Changes to a nanobody against a probable subtilase-type protease inhibitor

The target was a probable subtilase-type protease inhibitor: MLRRSAAISAATLLCLAGAAGTAEAGSTSLYAPSAVVLSVGKGTDSGAFTVLRAATLSCMPGPSGTHPAPKAACAELKAGFAGGGFEGLLASPNPDRACPQHFDPVTVTLDGVWEGTRTSWQYTFSNACVMGVTLNGGEAFAF

The starting nanobody, numbered sequentially along its chain, was: DVQLVESGGGLVQPGGSLRLSCAASESISSILIMAWYRQGPGEQRELVAVILLNGKTNYADSVKGRFTISRDNAKNMVYLLMSNLRPEDTAVYYCNRYDMGPWGQGTQVTVSS

Modelled complex:
């Protein structure tokens, strides 16, 4: 009867403790990080520029940050990134969506690190209607 | 600001074709969106076609399938190939940066009925 009880207790607990300490400590910080600050403001990139709103976004590690929809924003940035910039966020504007042609400029900015590279990108729209049409319901600057 | 000079307009019969050219005074290699506009007699200027630096395009429904915008950044040129032209395509055509002016003199396209 003593043969059944002696084998179970201490070895099992030690195995669980050892297993818990292995690969999870190895979160790799060596992959290319992607973390940026996004802003929307009034003015142009060459003049006085007043930031109206900003959000932080970390996509690797992540998605996380103060952005209201980090998963969707990160997916959009990843899909829109090409050649060191985010021109892919500029959907081909639909010519049938008319905007007024007055000048009340709005600038969007992205600054930080993208896939391990220091990145600064911005684009100025002639007015808020043009921004809405050109970004075409995108998530990245929807905050 | 970039100066833009449009050319290639003229008189054409319905169903005909024209190729418009837009020469820029400065490099367009960093201009993210280039566009063609048109203005008919007594009408407001309307956007016709856009092309992004990455080559993506979009068109007004009225010209979709008939017009093709292109850009040659090395030559600082933007083009509009117009085919199957109709009388309602009669207008002064302008090339511009999508976002703002200044505007060139444009090039007249007349499609005779």
């Amino acid at each position: 009867m003593l043969r059944r009880s002696a084998a179970i207790s201490a070895a099992t607990l030690l195995c669980l403790a050892g297993a818990a300490g292995t690969a999870e400590a190895g979160s790799t910080s060596l992959y290319a990080p992607s973390a940026v600050v996004l802003s929307v403001g009034k003015g142009t990139d060459s003049g006085a520029f007043t930031v109206l709103r900003a959000a932080t976004l970390s996509c690797m590690p992540g998605p996380s940050g103060t952005h209201p929809a980090p998963k969707a924003a990160c997916a959009e940035l990843k899909a829109g990134f090409a050649g060191g910039g985010f021109e892919g966020l500029l959907a081909s504007p639909n010519p049938d969506r008319a905007c007024p042609q007055h000048f009340d400029p709005v600038t969007v900015t992205l600054d930080g690190v993208w896939e391990g590279t220091r990145t600064s990108w911005q684009y100025t729209f002639s007015n808020a209607c043009v921004m809405g049409v050109t970004l075409n319901g995108g998530e990245a600057f929807a905050f | 600001d970039v100066q833009l000079v449009e050319s290639g307009g003229g008189l054409v019969q319905p169903g005909g074709s024209l190729r418009l050219s837009c020469a820029a005074s400065e490099s367009i290699s960093s201009i993210l969106i280039m566009a063609w506009y048109r203005q008919g007699p007594g009408e407001q200027r309307e956007l016709v076609a856009v092309i992004l630096l990455n080559g993506k395009t979009n068109y007004a429904d009225s010209v979709k399938g008939r017009f093709t915008i292109s850009r040659d950044n090395a030559k600082n040129m933007v083009y509009l190939l117009m085919s199957n032209l109709r009388p309602e395509d009669t207008a002064v055509y302008y090339c511009n940066r999508y976002d703002m002016g200044p505007w060139g003199q444009g090039t007249q396209v007349t499609v005779s009925s």

All structures, and every verdict on whether a change strengthened, weakened or maintained binding, were computed rather than measured.

1. The first mutant was L52V+L53I, in CDR2. Leu52 had rested on target Ser92, while Leu53 had no lasting contact. The pair was predicted to improve binding and became the best design so far. Val52 reached target Leu90 as well as Ser92, and Ile53 met target Tyr123. Nearby, binder Asn54 gained hydrogen bonds to the target backbone at Glu87 and Leu90, and binder Lys56 gained one at Leu90. The two β-branched side chains may have settled the loop against the target, though their contributions could not be separated.

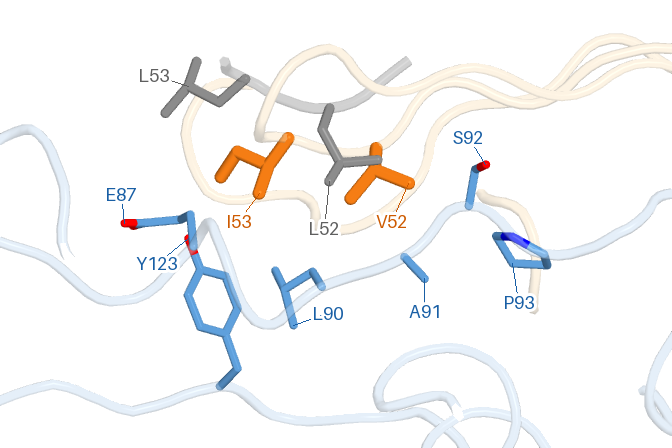
L52V+L53I, with old side chains in gray, new ones in orange and target residues, including Glu87, Leu90, Ser92 and Tyr123, in blue. In every panel, a dashed line is a polar contact in that particular model; the text follows the consensus of the predictions, so the two can differ.

2. T57Y+Y98F altered CDR2 and CDR3. The backbone of Thr57 had hydrogen-bonded to target Ser92, and Tyr98 had lain against target Pro93 and Val130. This mutant was expected to hurt. Tyr57 kept the backbone bond, and Phe98 kept both partners and added target Val133, so the contacts did not explain the result.

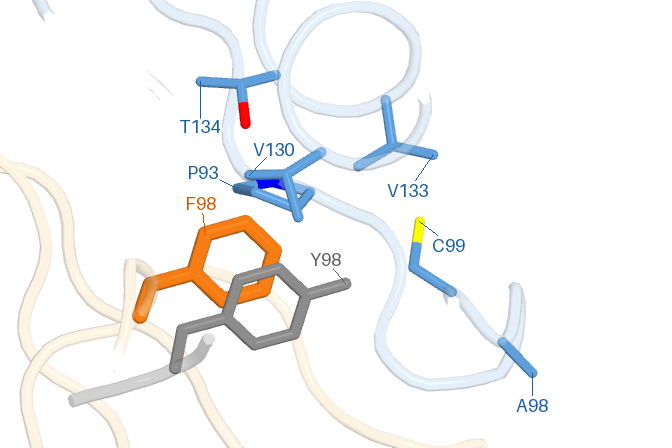
Y98F beside target Pro93, Val130 and Val133.

3. V52T+N54P replaced the CDR2 valine touching target Leu90 and Ser92, and the asparagine bonded to the target backbone at Glu87 and Leu90. It was predicted to impair binding. Thr52 touched only Ser92, Pro54 made no lasting contact, and binder Lys56 lost its bond to Leu90. Proline cannot donate a hydrogen bond, and threonine is more polar than valine; either could have loosened the loop.

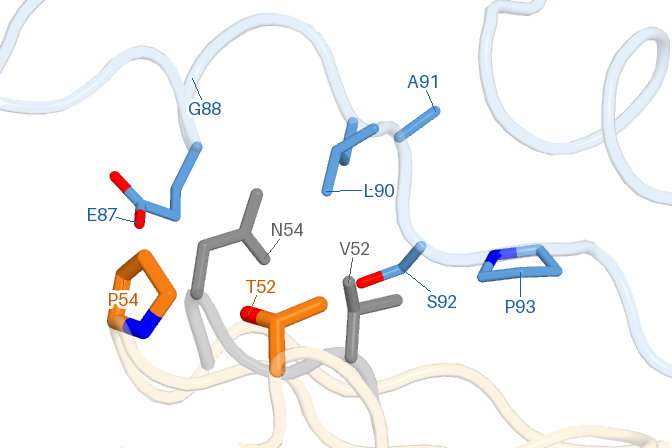
V52T+N54P near target Glu87, Leu90 and Ser92.

4. N54K+K56D changed both CDR2 residues that had hydrogen-bonded to the backbone of target Leu90. The pair was predicted to destabilize the complex severely. Lys54 found no regular partner and Asp56 only grazed target Ser92. Binder Val50 also left target Pro93, and binder Thr57 lost its bond to Ser92. Backbone carbonyls need well-placed donors, which a longer lysine and a negatively charged aspartate probably failed to supply.

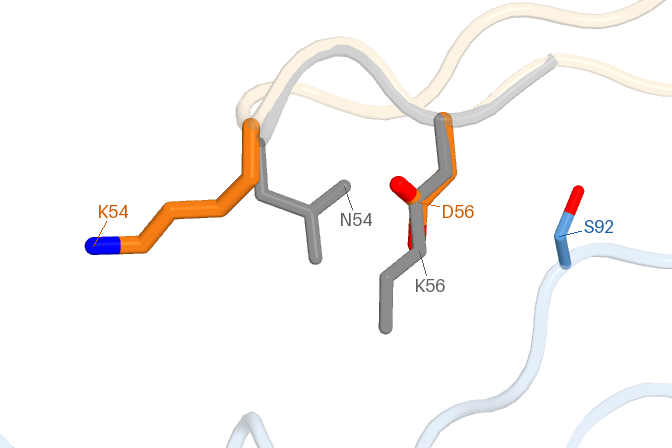
N54K+K56D near target Ser92, with the old binder laid onto the new pose.

5. N54D+K56L changed the same two residues, which had held the target backbone at Glu87 and Leu90. It was expected to hurt badly. The nanobody could not be placed reliably, leaving no new contacts to read. Neither new side chain can donate a hydrogen bond, a plausible reason for the loss.

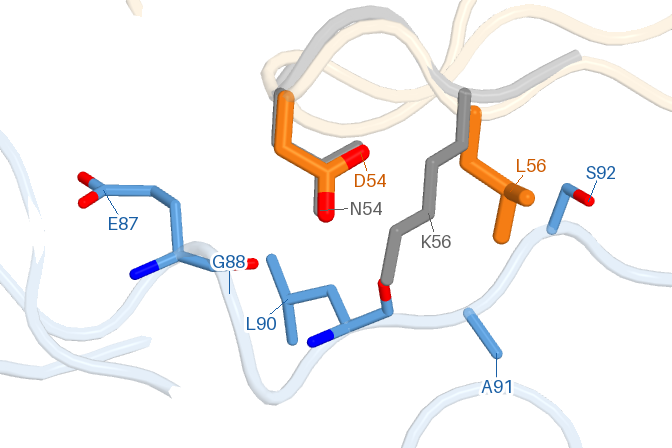
N54D+K56L laid onto the earlier design's pose, near target Glu87, Gly88 and Leu90.

6. I53F+D99S replaced Ile53 of CDR2, which had leaned on target Tyr123, and Asp99 of CDR3, which had touched target Ser126. Binding was predicted to be greatly impaired. Ser99 hydrogen-bonded to Ser126 and binder Val50 reached target Ser92, but Phe53 lay on target Glu87 instead of Tyr123, and binder Asn54 and Lys56 lost their bonds to the target backbone. The bulky ring may have displaced CDR2, although it was not tested alone.

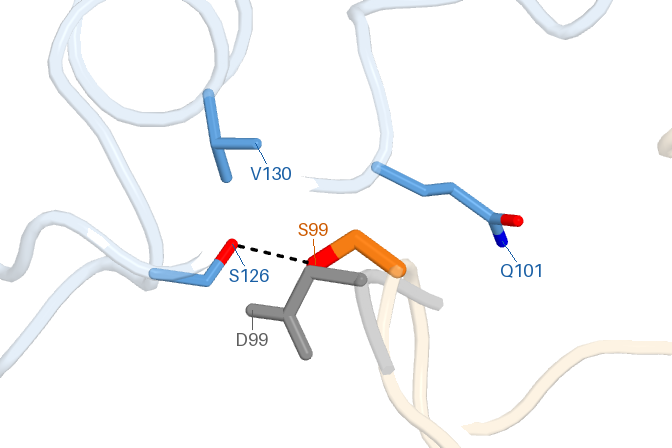
D99S among target Gln101, Ser126 and Val130.

7. V52K+Y59I lay within CDR2, where Val52 had contacted target Leu90 and Ser92, and Tyr59 had only brushed target Pro95 and Asp96. The prediction was a strongly destabilized complex. Ile59 remained peripheral. Lys52 stayed on Ser92 and bonded to the Leu90 backbone, while binder Arg45 gained a backbone hydrogen bond to target Gln101. However, the bonds from binder Asn54 and Lys56 disappeared, perhaps because the long lysine intruded on their site.

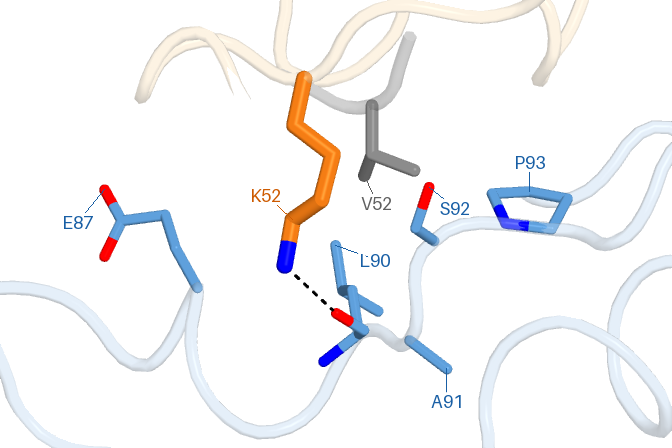
V52K beside target Glu87, Leu90 and Ser92.

8. N58A shortened a CDR2 residue that had nestled against target Ser92, Pro93 and Pro95 and hydrogen-bonded to the Pro93 backbone. This single change was predicted to impair binding sharply. No dependable binding mode emerged. A methyl group cannot reproduce the amide's hydrogen bond, which was probably an anchor on this target loop.

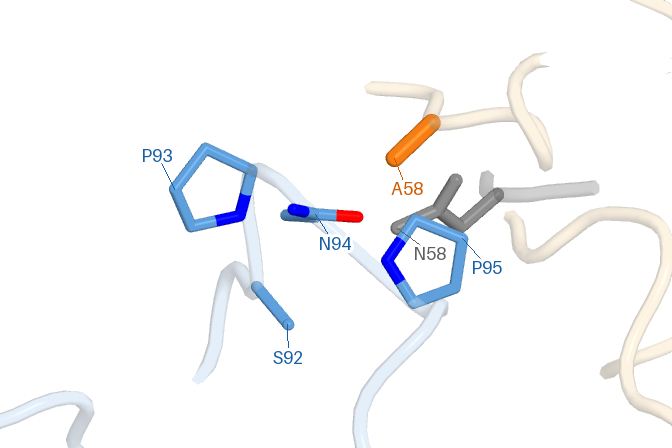
N58A beside target Ser92, Pro93 and Pro95.

9. N58G removed that same side chain, the partner of target Ser92, Pro93 and Pro95, altogether. It was expected to hurt, though less than alanine. Gly58 made only a backbone hydrogen bond to Ser92. Glycine's flexibility may have allowed partial compensation for the missing amide.

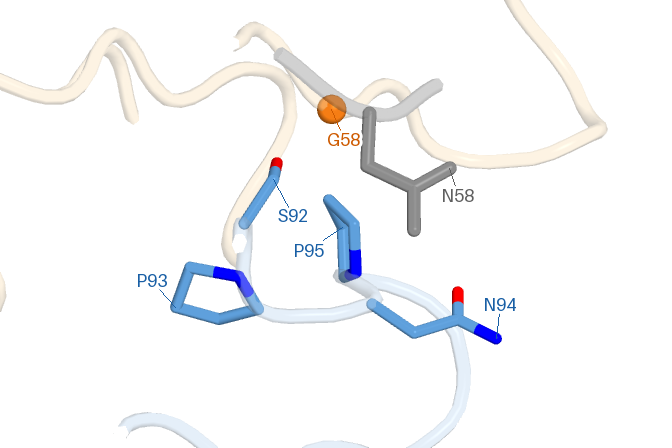
N58G alongside target Ser92 through Pro95.

10. Y59F+Y98S changed one tyrosine at the fringe of target Pro95 and Asp96, and another seated on target Pro93 and Val130. The mutant was predicted to destabilize the complex greatly, and its position on the target was uncertain. Stripping the ring at binder position 98 from a hydrophobic patch seemed the likelier cause, but neither change was isolated.

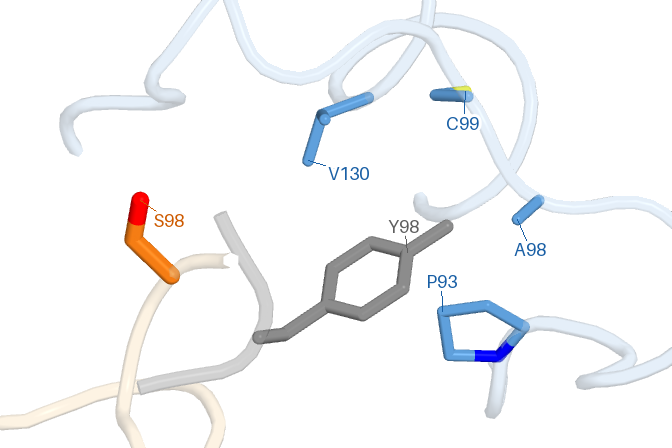
Y98S laid onto the earlier design's pose, near target Pro93 and Val130.

11. I33T+K56F replaced Ile33 of CDR1, which had touched target Pro93, and Lys56, which had bonded to the backbone of target Leu90. Together they were expected to hurt a great deal. No trustworthy arrangement of the complex was found. Reduced hydrophobic contact, the loss of a donor, or both could have been responsible.

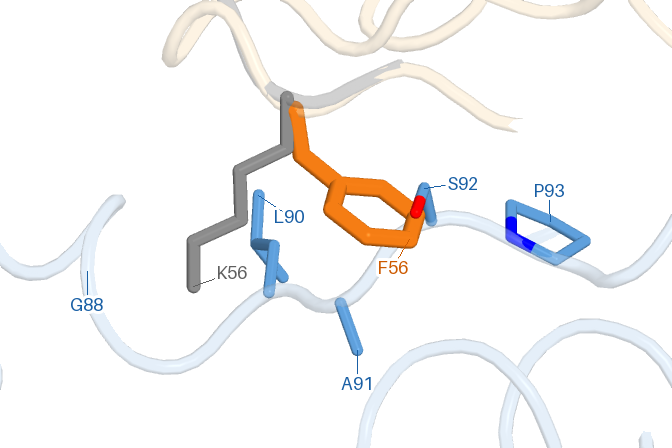
K56F laid onto the earlier design's pose, near target Gly88, Leu90 and Ser92.

12. N58D put a carboxylate in place of the amide bonded to the backbone of target Pro93. It was predicted to impair binding severely, and the nanobody had no reliable placement. Aspartate has nearly the shape of asparagine, so this position probably needed a neutral hydrogen-bond donor as well as a good fit.

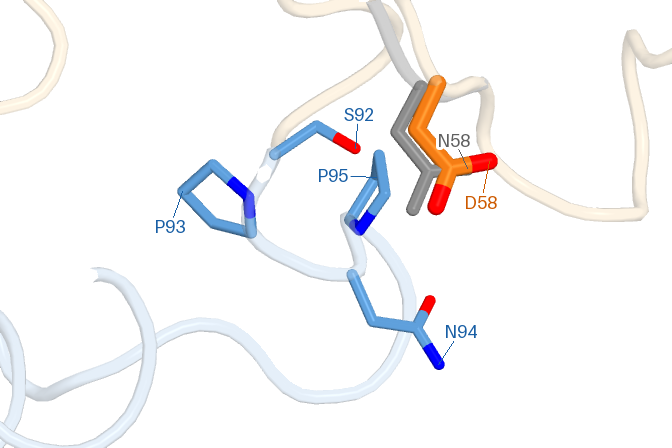
N58D next to target Pro93, Asn94 and Pro95.

13. L32Y changed a CDR1 leucine that had sat among target Leu90, Tyr123 and Phe125. The change was predicted to destabilize the complex. Tyr32 kept Leu90 and Tyr123 but traded Phe125 for target Glu87. Binder Val50 gained target Ser92, while binder Asn54 and Lys56 lost their bonds to Leu90. The larger, more polar ring apparently fitted the hydrophobic patch less well and disturbed CDR2.

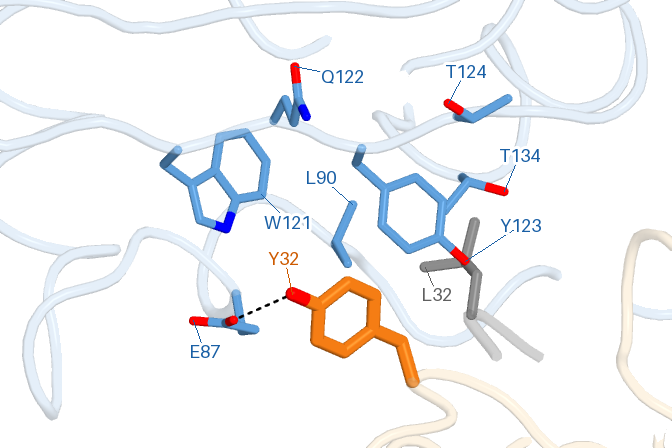
L32Y among target Glu87, Leu90 and Tyr123.

14. V52Y introduced an aromatic ring where valine had met target Leu90 and Ser92. It was expected to hurt substantially. The complex could not be modelled with confidence. Taken with the leucine and lysine variants, this suggested limited room at binder position 52.

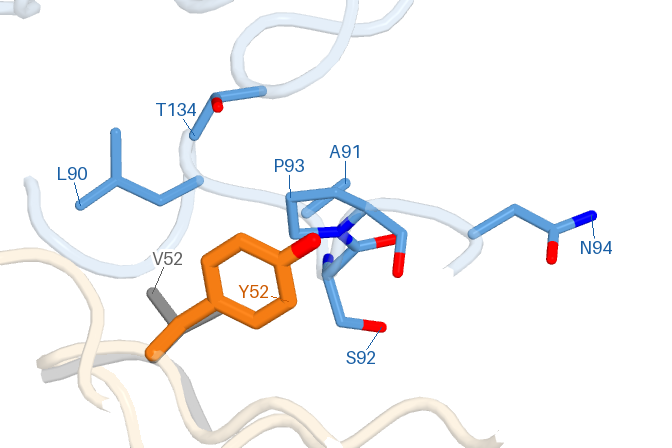
V52Y laid onto the earlier design's pose, near target Leu90, Ala91 and Ser92.

15. M100G removed a CDR3 side chain that had rested on target Phe103. It was predicted to improve binding and joined L52V+L53I in the best design so far. Gly100 only skimmed target Gln101, while binder Val50 gained contact with target Pro95. Less bulk or a more flexible CDR3 may have let the nanobody seat better, outweighing the lost contact.

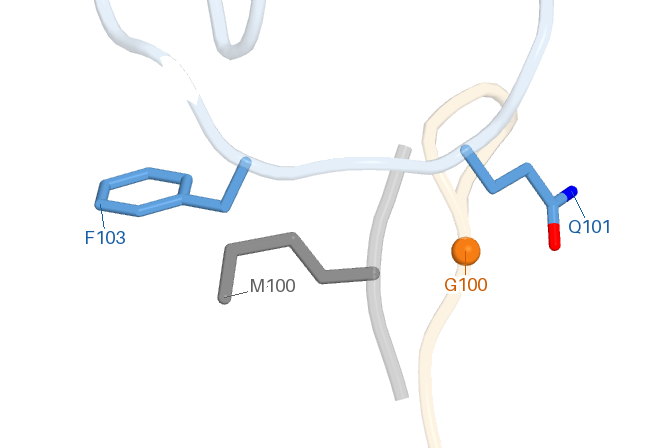
M100G near target Gln101 and Phe103.

16. D99S was made alone, in the design carrying Gly100, where Asp99 both touched and hydrogen-bonded to target Ser126. The change was expected to hurt. Ser99 made only glancing contact with target Gln101 and Ser126, and binder Val50 lost target Pro95. Serine had made the Ser126 bond in mutant 6, so the shorter side chain probably reached it only in some loop arrangements.

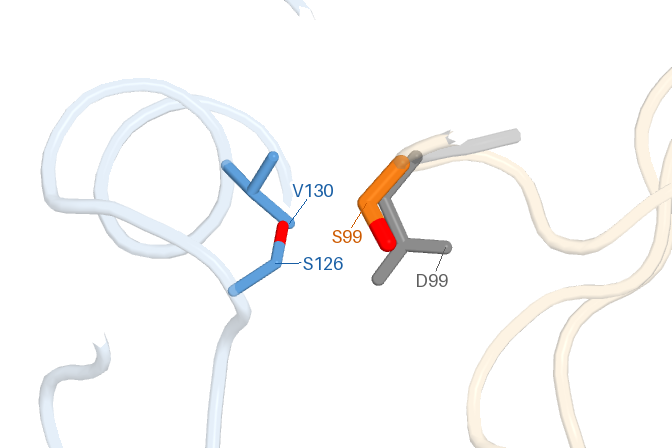
D99S beside target Ser126 and Val130.

The best design overall carried L52V+L53I+M100G. It was predicted to bind far better than the starting nanobody, with moderate confidence in the modelled interface. Its sequence was: DVQLVESGGGLVQPGGSLRLSCAASESISSILIMAWYRQGPGEQRELVAVIVINGKTNYADSVKGRFTISRDNAKNMVYLLMSNLRPEDTAVYYCNRYDGGPWGQGTQVTVSS

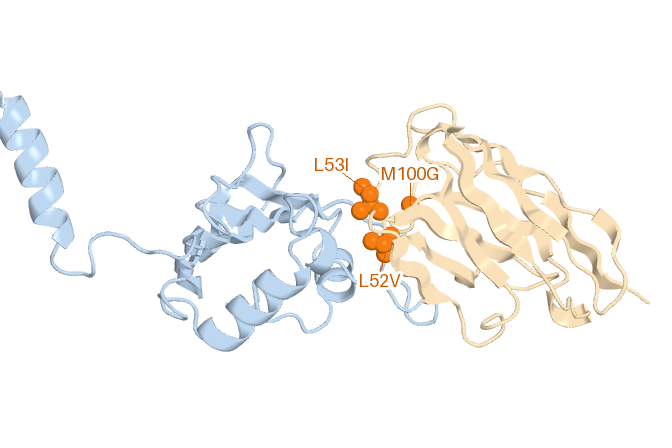
The whole final complex, with the target in pale blue, the binder in pale orange and the changes L52V+L53I+M100G as orange spheres.

The predictions favored a binder whose CDR2 followed the target from Glu87 to Pro95 and hydrogen-bonded to its backbone. Binder Asn58 at target Pro93 had the clearest support, since all three replacements were expected to hurt. Binder Asn54 and Lys56 held the target backbone at Glu87, Gly88 and Leu90, although both were changed only in double mutants. Compact, β-branched hydrophobic residues at binder positions 52 and 53 appeared to support those bonds.

Around this loop, the favored design placed Leu32 on target Leu90, Tyr123 and Phe125, and set the hydrophobic surfaces of Ile33, Leu47, Val50 and Tyr98 against target Pro93 or Pro95. In CDR3, the predictions preferred aspartate to serine at 99, facing target Ser126, and glycine to methionine at 100. They argued against removing the CDR2 donors or making them acidic, against long or aromatic side chains at 52, and against tyrosine at 32 and, less certainly, phenylalanine at 53. No new contact elsewhere made up for losing the CDR2 hydrogen bonds.